User: A tyrosine on a helix, with leucine and arginine nearby, marks this site on a PH domain-containing protein from Loigolactobacillus. How does a 94-residue minibinder meet it?

Target: MIRKIEVPAWFDQLAKVHRARKAFLDQDSQTLYLVRCISSSETAGDHVLTATDKIWLMRAALDGYIVVEPKYLLPLEATETTEPRGQTYAGIRKNGQWFTAHLSATQAKSSAFYVTRTQLEAAPAWVKAIEPIAADPK

Starting binder: SKLKAVAKNVSKELLEAAKKVAEKKFPGKKFKRLNLDLPADYEESGEMKLAQFNAGDHFAVLVVELDKKDKPRFSVELFKGKKYVDEIELKVKQ

Modelled complex:
């Protein structure tokens, strides 16, 4: 079984634009067109494509994909402890309420503490003051 | 825009080159340019249609885009019905 390839939102938008431009074609031909565009491009919008990126994106176009947003952790400065070892992180509840919790690094790798840029942009000032670090750099 | 300026001044040499490419790819087909104004659409891909040539269910679309140095690049997209067959870059410049 082939796992779905995770792609950023900008690729999904690019793929939709290319398929819409060729909507008169059957699905296989739309896919072929998209794959050719990926393989021949050095960039996609503002994104420089390495050979590895191209292979990954061509597989996404051929096999299907899911869209993921970049995730960030929000560690509060100067909150590290040693007993127990951990740090305070900001997170967001399902109802949109921001909170903090003191966590180990493993505990912080969960959905409540993996925040998107969209969530961060809408966040209150105290959250925006926290220096975000990449959680899933891909 | 730069692409719209290129679209207004499509040379006879470029149109003829596109037609010949289509006829070479599909031997025995005689392509005729459509006498309709095609909507010029600029998309996030930066591609604009300049002309279309038909021979029954076969058709060819002359397109222009800007390369990474903002220079026009011309190509011909080739189709049969709903199938994408090929795309061939033209060396002829305006």
């Amino acid at each position: 079984m082939i796992r779905k390839i995770e792609v950023p939102a900008w690729f999904d938008q690019l793929a939709k634009v290319h398929r819409a431009r060729k909507a008169f074609l059957d699905q296989d031909s739309q896919t072929l067109y998209l794959v050719r565009c990926i393989s021949s491009s050095e960039t996609a919008g503002d994104h420089v494509l390495t050979a590895t990126d191209k292979i990954w994106l061509m597989r996404a176009a051929l096999d299907g994909y899911i869209v993921v947003e970049p995730k960030y952790l929000l560690p509060l400065e100067a909150t590290e402890t040693t007993e127990p070892r951990g740090q305070t992180y900001a997170g967001i509840r399902k109802n949109g309420q921001w909170f903090t919790a003191h966590l180990s690094a493993t505990q912080a790798k969960s959905s409540a503490f993996y925040v998107t840029r969209t969530q961060l942009e809408a966040a209150p000032a105290w959250v925006k003051a926290i220096e975000p670090i990449a959680a899933d750099p891909k | 825009s730069k692409l719209k300026a290129v679209a207004k001044n499509v040379s006879k040499e470029l149109l003829e080159a596109a037609k010949k490419v289509a006829e070479k790819k599909f031997p025995g087909k005689k392509f005729k340019r459509l006498n309709l104004d095609l909507p010029a659409d600029y998309e996030e891909s930066g591609e604009m249609k300049l002309a279309q040539f038909n021979a029954g269910d076969h058709f060819a679309v002359l397109v222009v885009e800007l390369d990474k140095k903002d220079k026009p690049r011309f190509s011909v997209e080739l189709f049969k019905g709903k199938k994408y067959v090929d795309e061939i870059e033209l060396k002829v410049k305006q």

Reply: That tyrosine is the target's Tyr33, and the binder's Tyr84, on strand 4, lies against it and target Leu25, Ser29, Leu32 and Arg36. Binder Phe59 and Phe79 cover target Phe24, while acidic binder residues pair with target Arg21, Lys22 and Arg36. All structures and outcomes here come from computation, and none is measured. Each trial is compared with the parent sequence, meaning the best design so far.

User: What does D41E+K82Y do in the first trial?

Reply: Predicted binding is reduced. In the parent sequence, binder Asp41 forms a salt bridge with target Arg21, while binder Lys82, in another loop, rests on target Leu25 and shares a backbone hydrogen bond with Asp26. The variant cannot be placed reliably on the target, so its contacts are unknown, and either mutation could be responsible.

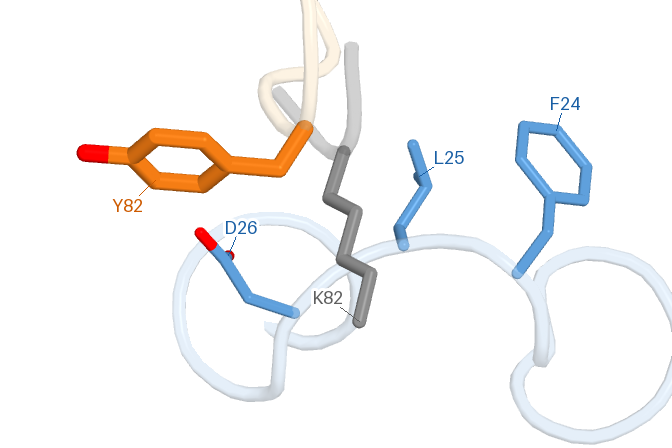
K82Y is laid onto the parent's pose, with the old side chain gray, the new one orange and target Phe24, Leu25 and Asp26 blue. Each close-up shows one of several predicted models, with close polar atoms joined by dashes; some don't hold up in repeat predictions, and the text doesn't count them.

User: How does Y84L fare?

Reply: It is computed to be unfavorable. Besides packing among the target's side chains, binder Tyr84 makes a backbone hydrogen bond with target Ser29 and another hydrogen bond with Arg36. With leucine, no dependable complex emerges. Leucine is hydrophobic but smaller and not flat, so it probably cannot cover the same surface.

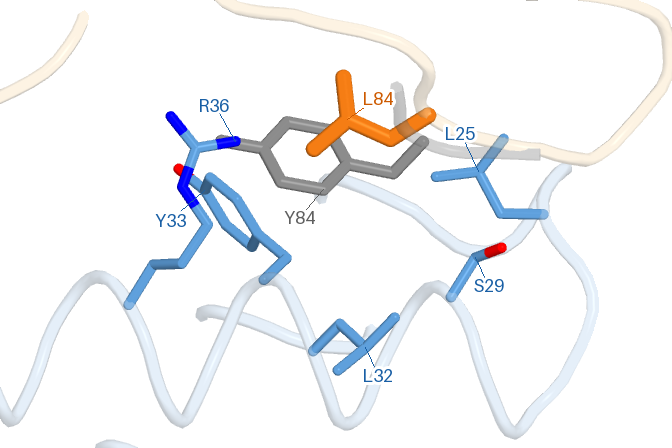
Y84L is shown among target Leu25, Ser29, Leu32, Tyr33 and Arg36.

User: And Y84W?

Reply: This is also disfavored by the calculation, and the binder's placement becomes uncertain. Tryptophan is aromatic, but its fused rings may be too bulky for the space tyrosine occupies beside target Leu32 and Tyr33.

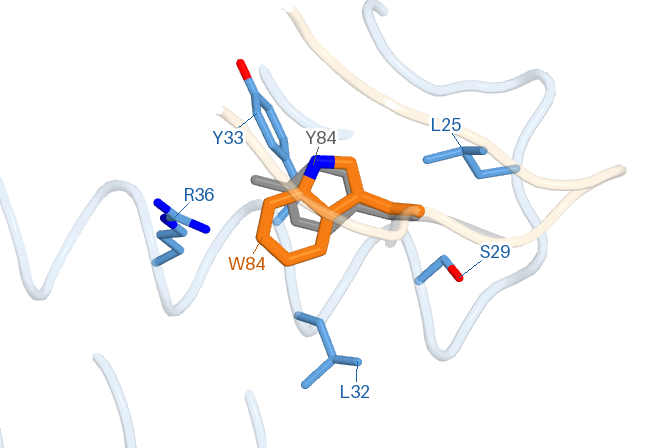
Y84W appears with target Leu25, Ser29, Leu32, Tyr33 and Arg36.

User: What about S45D+K83D?

Reply: The pair is predicted to be deleterious. Binder Ser45, in a loop, only grazes target His18 and Arg21, whereas binder Lys83, on strand 4, lies against target Asp26 in a salt bridge. An aspartate at 83 could repel Asp26, but the variant gives no trustworthy structure, and the two effects cannot be separated.

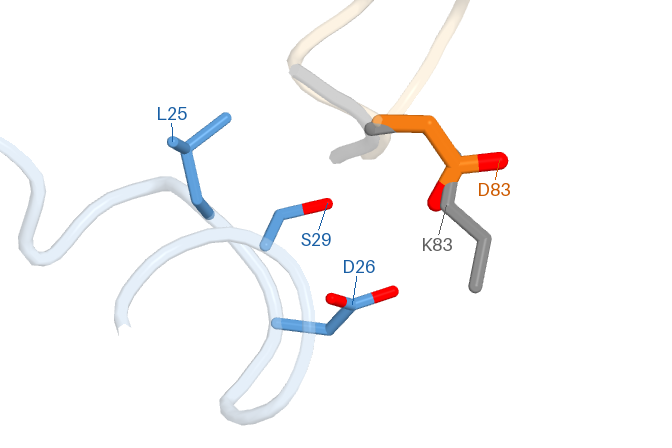
K83D is overlaid on the parent's pose near target Leu25, Asp26 and Ser29.

User: What happens with K82A?

Reply: The variant is less likely to bind, by the model, and finds no clear position on the target. Alanine could in principle keep the backbone hydrogen bond to target Asp26, so the likelier cost is losing lysine's long aliphatic stem against target Leu25.

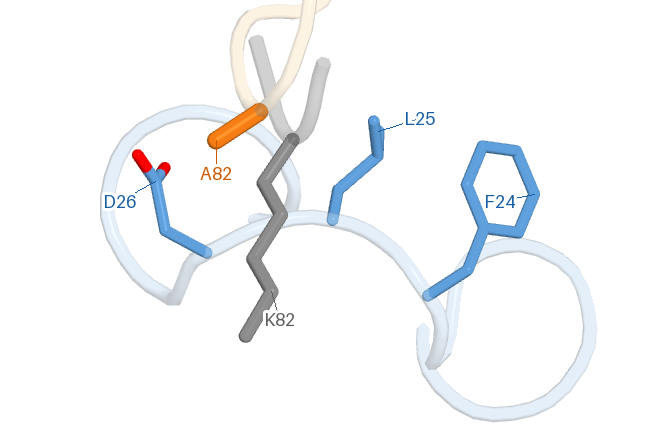
K82A is superimposed on the parent's pose beside target Phe24, Leu25 and Asp26.

User: And M48D+Y84A?

Reply: Predicted binding is reduced, with no reliable arrangement of the two chains. Alanine removes the ring that meets target Leu32, Tyr33 and Arg36, a plausible cause. Binder Met48, on strand 1, has no consistent target contact, but a charge there might disturb the binder's fold.

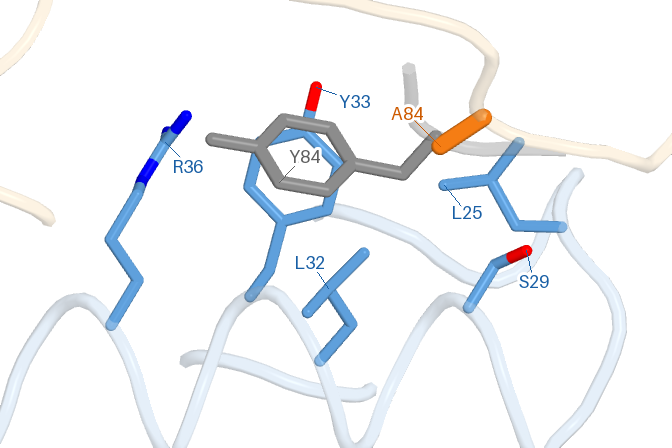
Y84A is drawn with target Leu25, Ser29, Leu32, Tyr33 and Arg36.

User: How does F53Y+E87V compare?

Reply: It is predicted to be neutral, so the starting design remains the parent sequence. Binder position 53, on strand 1, makes no lasting target contact with either ring. On strand 4, Val87 trades glutamate's backbone hydrogen bond with target Arg36 for packing against that residue, and binder Asp86 loses its salt bridge to it. Gains and losses may roughly cancel.

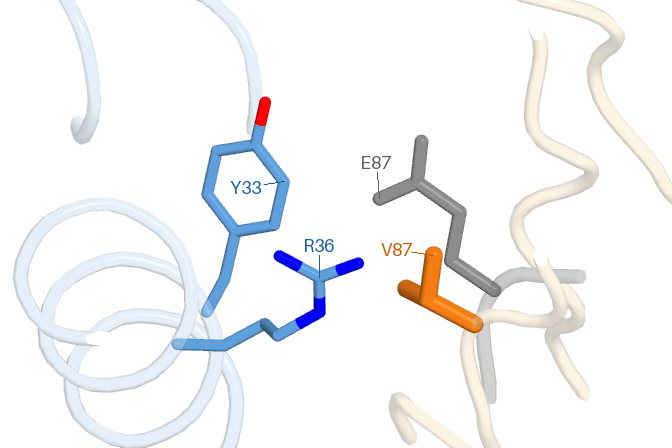
E87V is shown next to target Tyr33 and Arg36.

User: What does E87M do?

Reply: Predicted binding is improved, and this becomes the parent sequence. Binder Met87 keeps the backbone hydrogen bond with target Arg36 and adds packing against it. Elsewhere, binder Glu77 gains a hydrogen bond and packing with target Tyr33, while binder Lys83 stops packing against target Asp26. A flexible, nonpolar methionine seems to suit the aliphatic part of arginine.

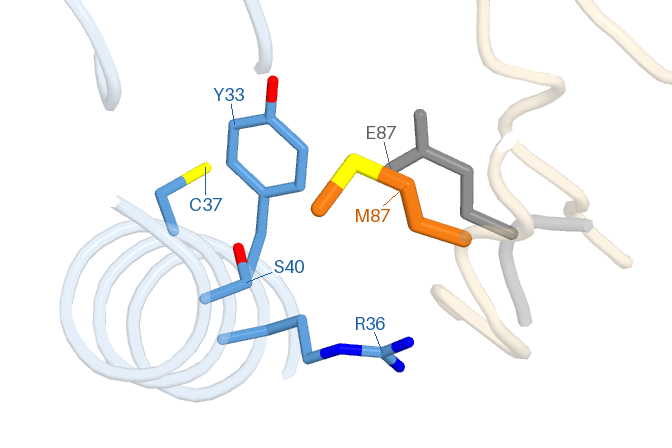
E87M appears beside target Tyr33, Arg36, Cys37 and Ser40.

User: What about S45A+M87L?

Reply: This is computed to be strongly unfavorable. Binder Leu87 holds the backbone hydrogen bond with target Arg36 but loses the packing, and binder Glu77 no longer packs against target Tyr33. Binder Ala45 settles against target Arg21 and binder Lys83 regains packing with target Asp26, without compensating. Branched leucine may lack methionine's reach, though this trial does not isolate it.

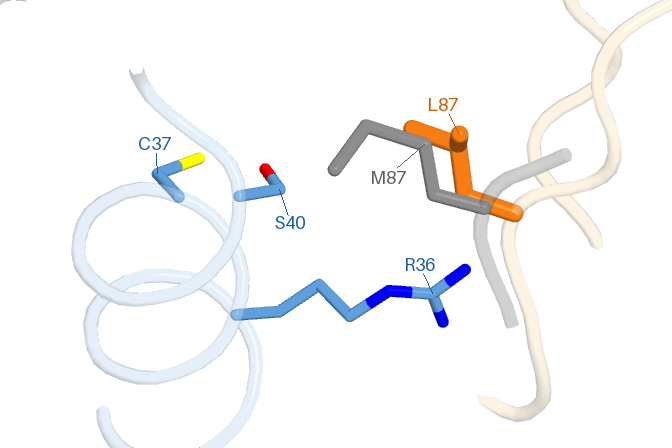
M87L is drawn near target Arg36, Cys37 and Ser40.

User: And V61L+K68I?

Reply: The pair is favored by the calculation, and both mutations are carried forward. Binder Lys68, a loop residue initially paired with target Glu42, lies against Thr43 in the parent sequence; isoleucine keeps that contact and also reaches target Val48. On strand 2, binder Leu61 brushes target Lys22 and Phe24, where valine has no regular contact, and binder Glu44 regains packing with target Val17. Added nonpolar contact may explain the gain, but neither mutation can be credited alone.

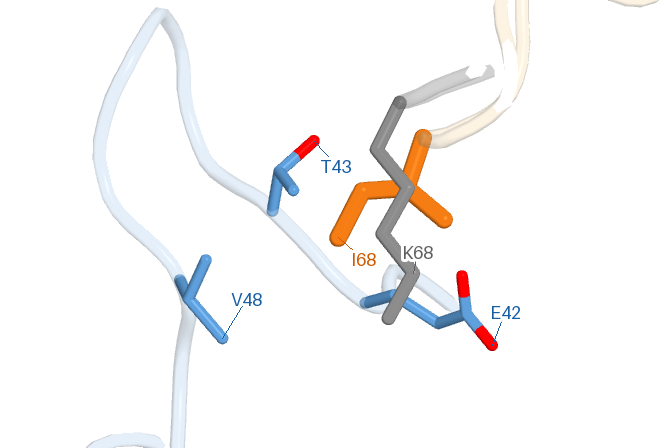
K68I is shown with target Glu42, Thr43 and Val48.

User: How does S45A+Y84F fare?

Reply: It is predicted to be beneficial and gives the new parent sequence. Like the tyrosine it replaces, binder Phe84 nestles against target Ser29, Leu32, Tyr33 and Arg36, with a backbone hydrogen bond to Ser29. Binder Ala45, like serine, only skims target Leu14, Val17, His18 and Arg21, and binder Glu47 loses a salt bridge with target Lys22. These contacts do not explain the gain or assign it to either mutation, but the tyrosine hydroxyl appears dispensable.

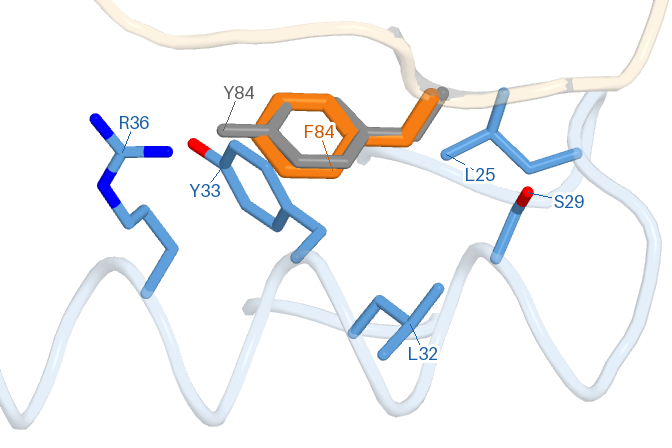
Y84F is seen among target Leu25, Ser29, Leu32, Tyr33 and Arg36.

User: What happens with E65M?

Reply: Predicted binding is essentially unchanged, and the mutation is not kept. Binder Glu65, on strand 2, just reaches target Ser41, while methionine has no persistent contact. Binder Arg73 also loses its hydrogen bond to the backbone of target Ser40, apparently at little cost.

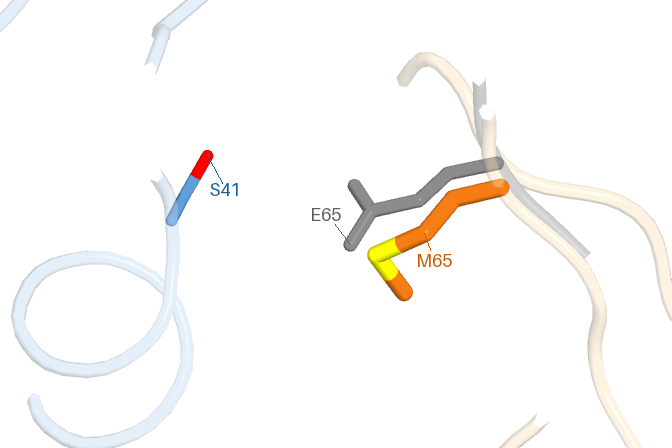
E65M is drawn beside target Ser41.

User: And E77K?

Reply: The variant is far less likely to bind, by the model. Binder Glu77, on strand 3, forms a salt bridge with target Lys22 and both packs against and hydrogen-bonds to Tyr33. With lysine, no convincing complex is predicted, probably because attraction to Lys22 turns into repulsion.

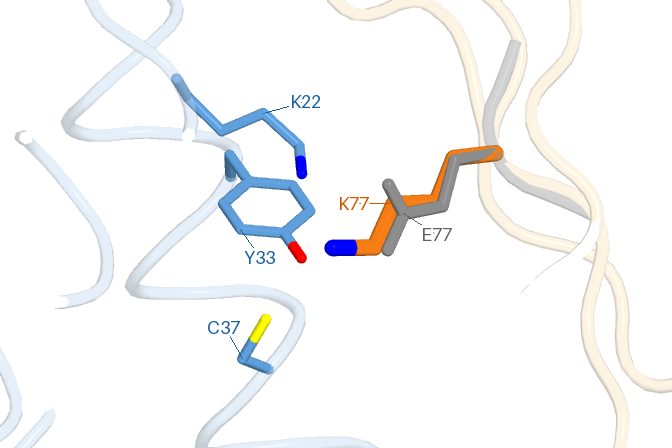
E77K is laid onto the parent's pose near target Lys22, Tyr33 and Cys37.

User: What does K83R do?

Reply: It is computed to be neutral, so lysine stays. Binder Lys83 packs against target Asp26 and forms a salt bridge with it, whereas arginine makes only glancing contact with target Leu25, Asp26 and Ser29. That salt bridge therefore seems inessential, although a positive charge nearby may still help.

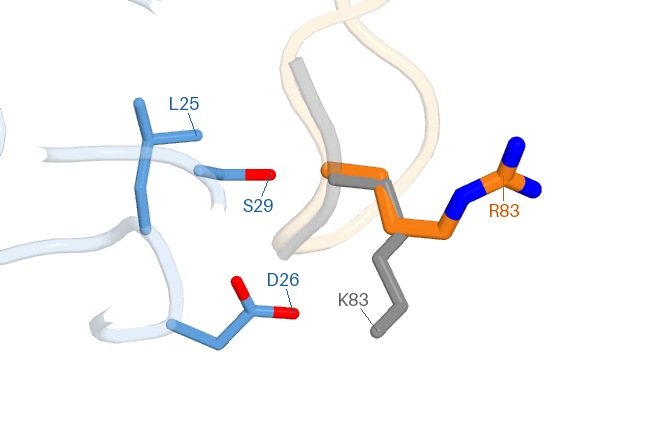
K83R appears with target Leu25, Asp26 and Ser29.

User: How does E65D compare?

Reply: The calculation neither favors nor disfavors it, and the parent sequence stands. The shorter aspartate gives up glutamate's faint contact with target Ser41. Together with E65M, this suggests that binder position 65 contributes little.

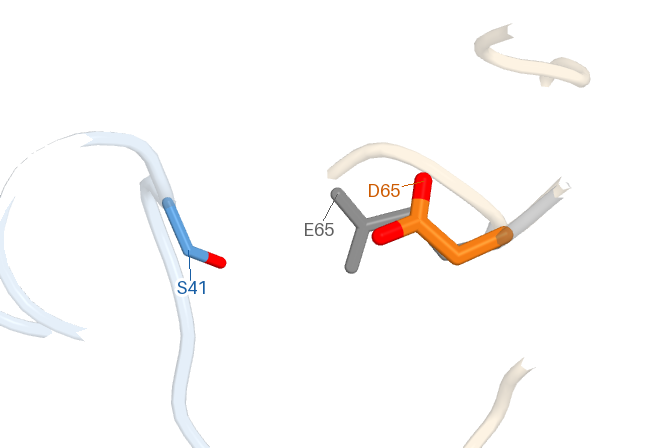
E65D is shown near target Ser41.

User: What about F84V?

Reply: It is predicted to be strongly deleterious. Binder Phe84 spans target Ser29, Leu32, Tyr33 and Arg36, and with valine the binder has no well-defined placement. A short, branched side chain presumably leaves much of that surface uncovered, in line with the leucine and alanine variants.

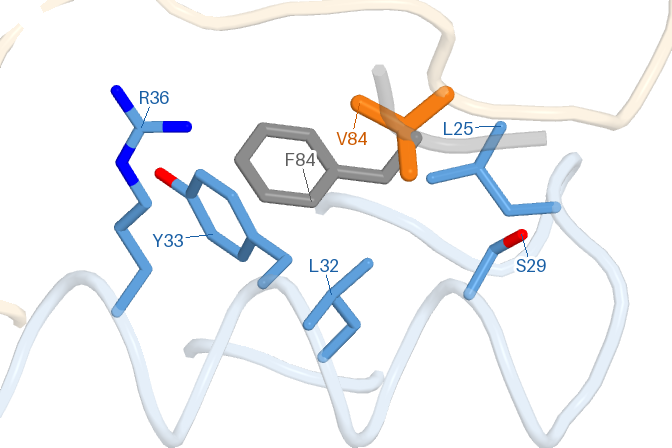
F84V is drawn among target Leu25, Ser29, Leu32, Tyr33 and Arg36.

User: Which design is best overall?

Reply: It is the one carrying S45A+V61L+K68I+Y84F+E87M. Its predicted binding is greatly improved over the start, and its interface is modelled with confidence.

Final binder: SKLKAVAKNVSKELLEAAKKVAEKKFPGKKFKRLNLDLPADYEEAGEMKLAQFNAGDHFALLVVELDIKDKPRFSVELFKGKKFVDMIELKVKQ

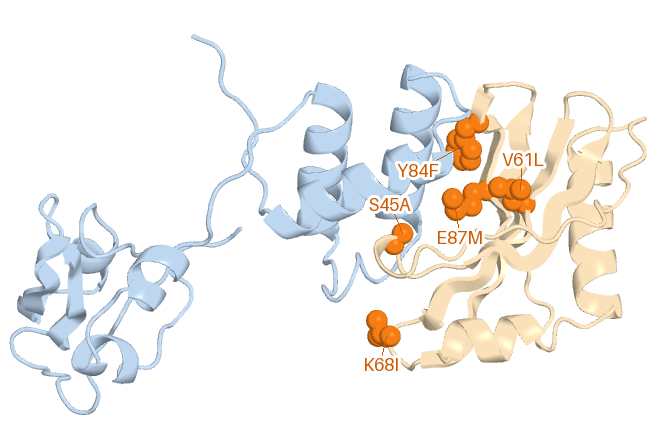
The whole final complex has the target pale blue, the binder pale orange and the side chains that differ from the start as orange spheres.

User: What does this target want from a binder?

Reply: The predictions favor a single aromatic ring at binder position 84, against target Ser29, Leu32, Tyr33 and Arg36; glutamate at 77, facing target Lys22 and Tyr33; and methionine at 87, along target Arg36. They also favor lysine at 82, over target Leu25. Binder Ala45, Leu61 and Ile68 are favored only as parts of paired mutations, as is phenylalanine over tyrosine at 84.

In the final model, binder Phe59 and Phe79 cover target Phe24, and binder Glu47 and Asp86 pair with target Arg21 and Arg36 respectively, though no trial mutates them. Binder position 65 tolerates methionine or aspartate, and 83 accepts arginine.

The predictions argue against aliphatic side chains or tryptophan at 84, a positive charge at 77 and alanine at 82. Less certainly, since each comes with a second mutation, they also disfavor tyrosine at 82, aspartate at 83 and leucine at 87.